A tryptophan, the only one at the site, sat near the end of a largely hydrophobic helix face on the target, a PTS EIIA type-2 domain-containing protein from Spirochaetota. The binder was a 91-residue minibinder. All complexes here were modeled, so every binding outcome is a prediction rather than a measurement.

Target sequence: MKNITSYLSTDKIAILTNANHDKVIDTLLELLKPSEKIQDHKKLKELILERENIISTGIGVGLAIPHARKDIIDDFVVAAVLIKNGCNWNSIDSNPVHFAILIASPQDTHREYLRILAQTVLFWKEVENRKKILNATTPEEIMKELSSIQFELN

Starting binder: DDDDDDFDDDDEDLLDFIYGLAERVEAFDIEEALEKAKQKLKTLKKVKNKKIRKILKEVIELLEEYIDSNDEKALPKVIHLLLKALFEVVR

Binder helices 1 and 4 covered the target helix running from H110 past that tryptophan, W124, and reached the stretch around target I54 and I55. Each variant was built on, and compared with, the baseline, meaning the best design so far.

## Variant 1

F7K/E23I/K84R was superior by the score and became the baseline. Binder E23 had formed a salt bridge with target R111, whereas I23 packed against R111 and L114, perhaps suiting their nonpolar carbons. K84 had only grazed the target, but R84 hydrogen-bonded to the target's I59 backbone and leaned on its I92. Loop position 7 made no lasting contact either way. No single change could be credited.

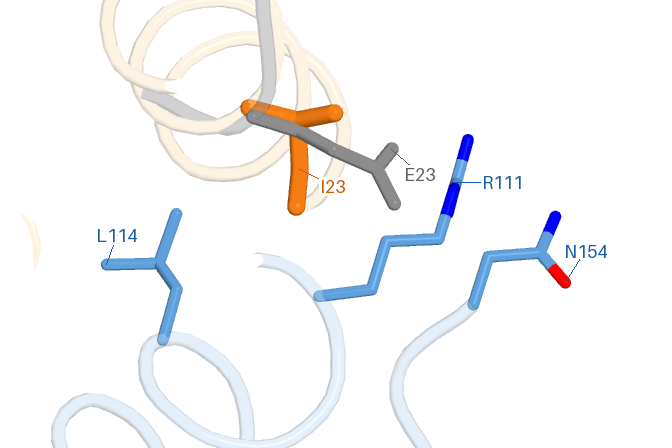
E23I beside target R111, L114 and N154, with the old side chain gray, the new one orange and the target's residues blue. Dashes in these pictures mark polar contacts in a single prediction; the discussion ignores those that don't recur across predictions.

## Variant 2

By the score, Y19F/E26R/L83F was far inferior, with no reliable binding mode. In the baseline, binder Y19 lay across target L114, R115, A118, L153 and N154, E26 paired with target R69, and L83 rested on target L117 and V121. Charge repulsion at 26 or crowding at 83 could have been responsible.

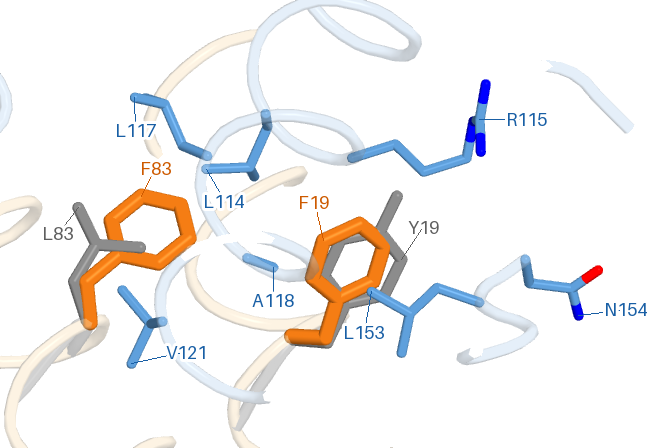
Y19F/L83F overlaid on the baseline pose, near target L114, L117, A118 and V121.

## Variant 3

Y19W/L86I/R91D proved inferior by the score. W19 kept the tyrosine's partners, and I86 extended from target A118 to V121 and L122. Where R91 had brushed target K125, D91 formed a salt bridge with it but also approached target E126. That like-charge pairing may have offset the added packing.

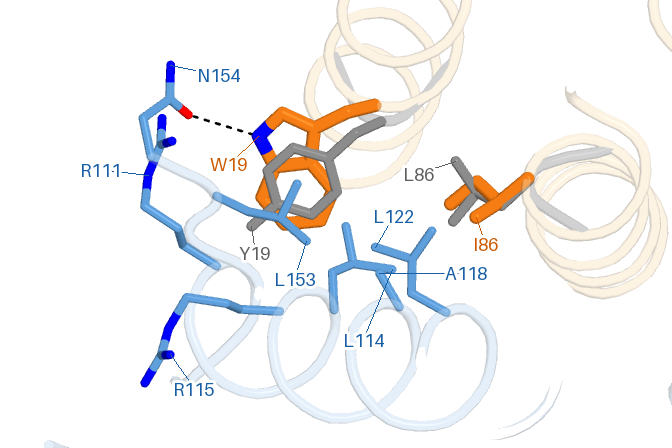
Y19W/L86I with target L114, R115, A118 and L122.

## Variant 4

L15M/P76E/L83P came out far inferior by the score and could not be placed with confidence. Binder L15 had skimmed target L122, and P76 had sat against target R51 and I54. Proline at 83 was a likely culprit, since it would disrupt helix 4 where leucine had met the target's hydrophobic face.

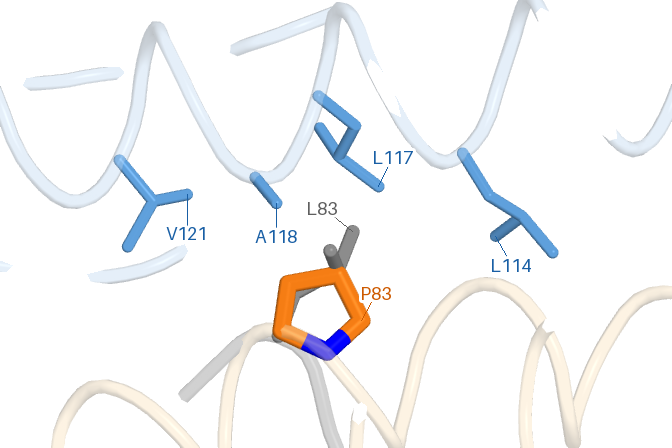
L83P facing target L114, L117, A118 and V121.

## Variant 5

The score rated L15N/A22I/L86F far inferior, and the modeled pose was unreliable. Binder A22 and L86 had lain against target L114 and A118, respectively, where larger side chains may not have fitted. Asparagine also brought a polar group toward target L122.

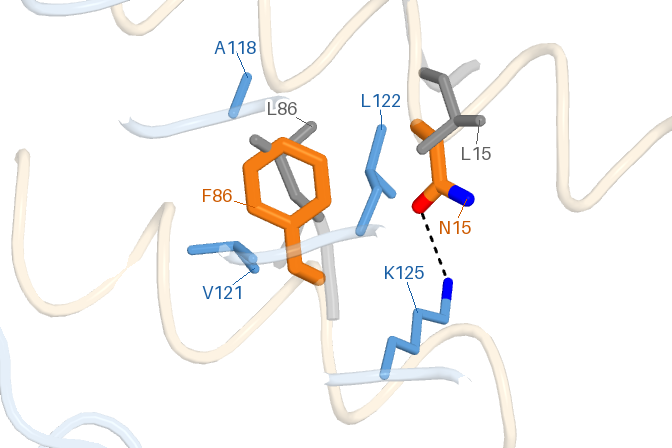
L86F/L15N near target A118, V121, L122 and K125.

## Variant 6

K77Q/L83W/R84I was far inferior by the score, yielding no trustworthy complex. Binder K77 had packed along target I54 and I55. Isoleucine could not supply R84's side-chain hydrogen bond to the target backbone, and tryptophan was possibly too large for the leucine's place on target L117 and V121.

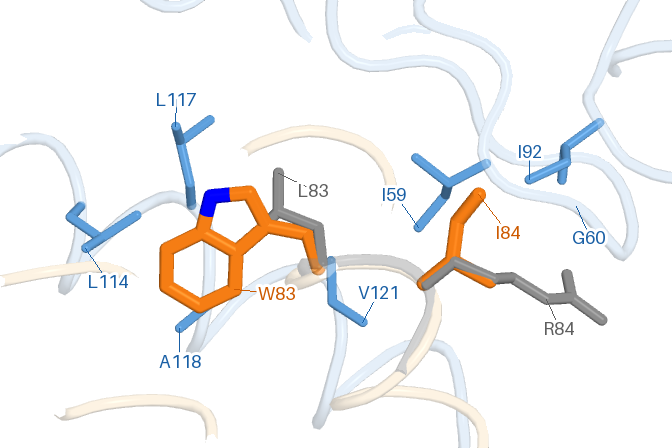
L83W/R84I superimposed on the baseline pose, near target I59, I92, L117 and V121.

## Variant 7

For A22K/E26A/E88A, the result was far inferior by the score, with the binder's position uncertain. Alanine removed the acid that had paired with target R69, while lysine put a long, charged chain beside target L114. Binder E88 had made no stable contact, so the other changes seemed likelier causes.

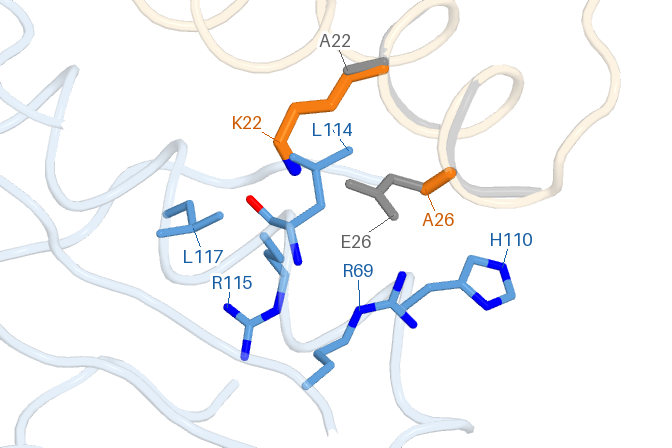
E26A/A22K overlaid on the baseline pose, with target R69, H110 and L114.

## Variant 8

Y19V/H80V/R91K was about level by the score, so the baseline stayed. V19 retained only target A118 and L153. V80 kept target I55 but lost the histidine's packing on T57 and I59 and its hydrogen bond to the S56 backbone. K91, like R91, hardly engaged the target. Binder E26 gained a salt bridge to target R51, which may have compensated.

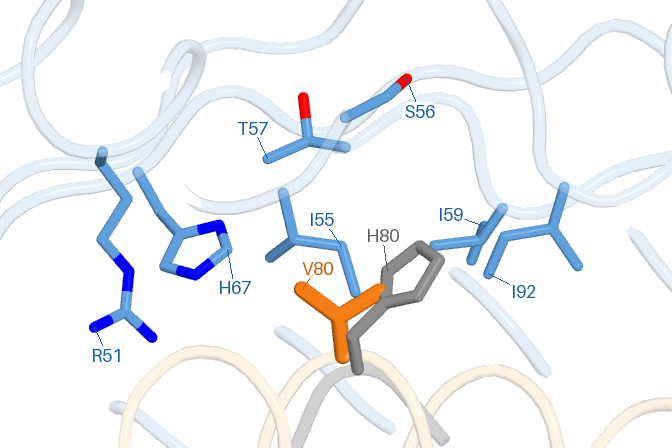
H80V beside target I55, S56, T57 and I59.

## Variant 9

Y19P/L83K/F87M ranked far inferior by the score and lacked a dependable pose. Binder F87 had nestled among target V61, V121, W124 and K125, where flexible methionine might fit less well. Proline threatened helix 1, and lysine at 83 would press a charge against hydrophobic target residues.

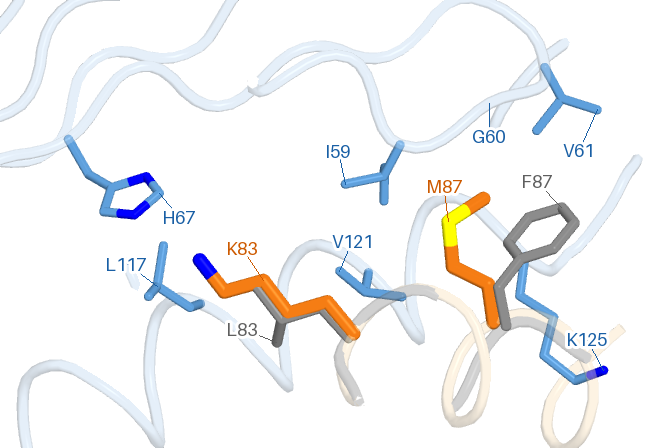
F87M/L83K set on the baseline pose, near target V61, L117, V121 and K125.

## Variant 10

By the score, E26Y/R84Q/F87L fell far below the baseline, and no convincing pose emerged. The variant gave up the acid facing target R69, shortened the side chain that reached the target's I59 backbone, and removed the ring beside target W124. Any of these could have mattered.

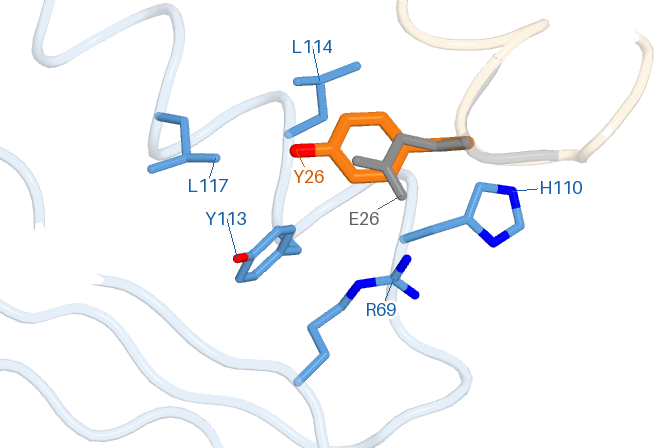
E26Y overlaid on the baseline pose, with target R69, H110 and Y113.

## Variant 11

K77R/L83I/L86A was far inferior by the score, leaving the binding mode unresolved. Arginine preserved the charge beside target I54 and I55. However, isoleucine branches closer to the backbone than leucine, and alanine is much shorter, so packing on target L117, A118 and V121 may have suffered.

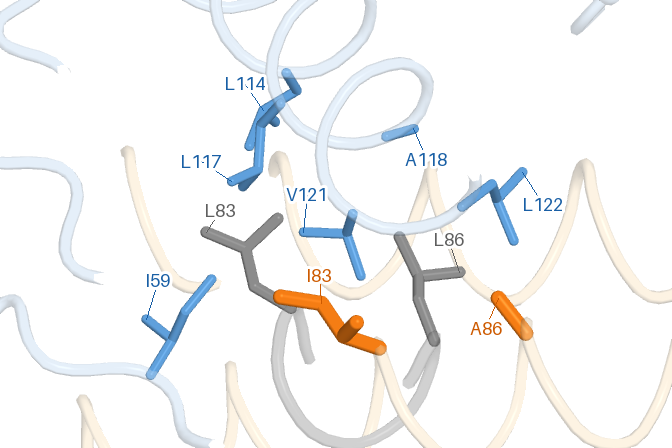
L83I/L86A against target L117, A118 and V121.

## Variant 12

Y19E/L83F/L86R also scored as far inferior, without a credible pose. Binder Y19 and L86 had both covered target A118, and charged replacements probably suited that nonpolar spot poorly. L83F again came with other changes, so its own effect remained unknown.

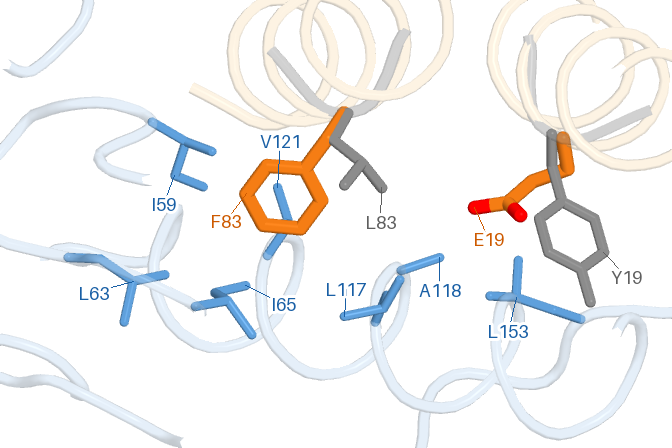
Y19E/L83F superimposed on the baseline pose, near target L117, A118, V121 and L153.

## Variant 13

L15I/A22G/H80V was superior by the score and became the new baseline. I15 packed on target L122, which leucine had only skimmed, while G22 nearly lost alanine's contact with target L114. V80 again kept just target I55, suggesting that the histidine's hydrogen bond was dispensable. Binder E26 gained packing on target Y113. The helices may have seated better, though no change was tested alone.

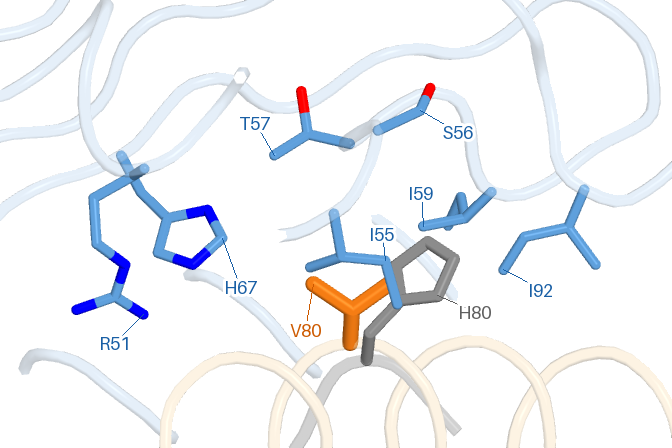
H80V with target I55, S56, T57 and I59.

## Variant 14

A27G/P76D/E88Y roughly tied by the score and was not kept. D76 preserved proline's packing on target R51 and I54 and added a salt bridge to R51. G27 largely withdrew from target H110, and Y88, replacing an unengaged glutamate, just brushed target I92. Binder F87 gained contact with target I59, but R84 lost its hydrogen bond there. Gains and losses may have canceled.

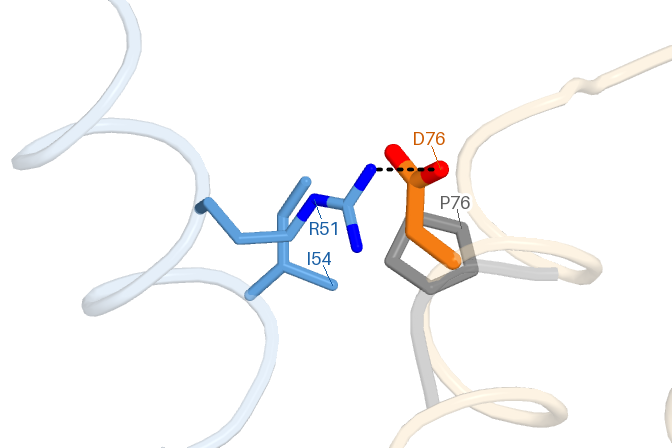
P76D beside target R51 and I54.

## Variant 15

The score placed E26K/R84E/F87Q as far inferior, with no well-defined complex. Lysine would face the like charge of target R69, glutamate could not donate a hydrogen bond to the target's I59 backbone, and glutamine put a polar group into the hydrophobic patch by target W124.

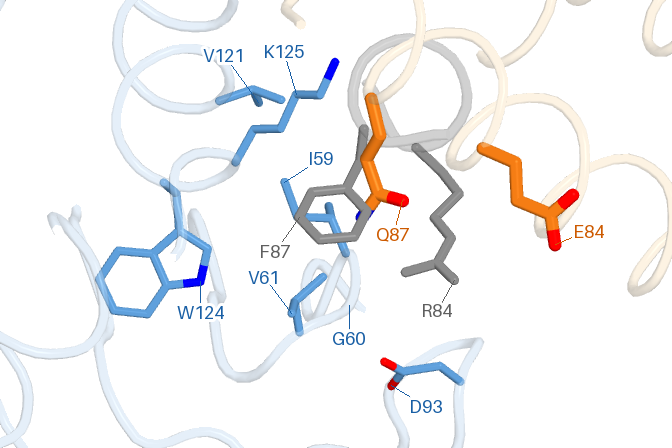
F87Q/R84E near target I59, V61, V121 and W124.

## Variant 16

A27G/Q39N/P76D was about even by the score, leaving the baseline in place. Binder position 39, in helix 2, had no lasting target contact before or after. D76 again bridged to target R51 while G27 loosened from target H110, so the extra salt bridge brought no net gain in this combination.

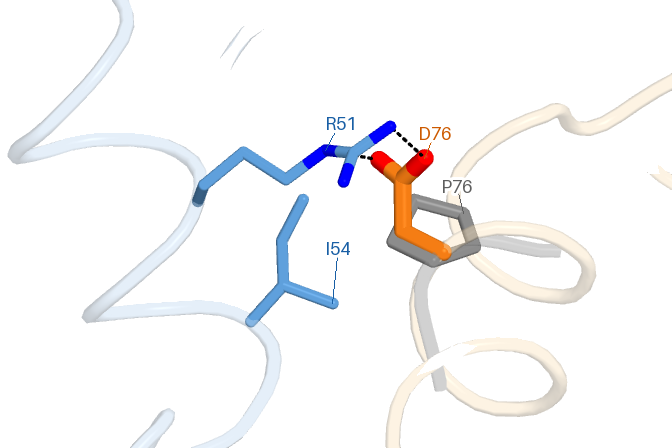
P76D facing target R51 and I54.

## What the target wants

The best design was variant 13, which carried F7K/L15I/A22G/E23I/H80V/K84R. It was superior to the start by the score, and its interface was predicted with confidence.

Final binder: DDDDDDKDDDDEDLIDFIYGLGIRVEAFDIEEALEKAKQKLKTLKKVKNKKIRKILKEVIELLEEYIDSNDEKALPKVIVLLLRALFEVVR

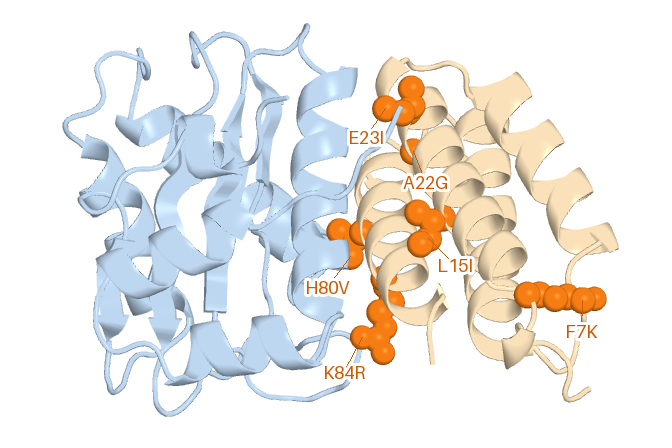
The final complex, with the target pale blue, the binder pale orange and side chains that differ from the start as orange spheres.

The predictions favored a hydrophobic center: binder L83 on target L117 and V121, L86 on target A118, and F87 beside target W124. Around it, they favored an acid at 26 for target R69 and arginine at 84 for the target's I59 backbone. Every variant that altered 26, 83 or 87 lost a reliable pose, although always alongside other changes.

Compact nonpolar side chains at binder 15, 23 and 80 appeared to suit target L122, L114 and I55, respectively, with a small residue at 22. Tyrosine at 19 covered a broad patch, though valine was tolerated in one combination. The models argued against prolines at 19 or 83, charges in the hydrophobic center, extra bulk at 22 or 83, and a positive residue facing target R69. New salt bridges at the rim did not by themselves signal better predicted binding.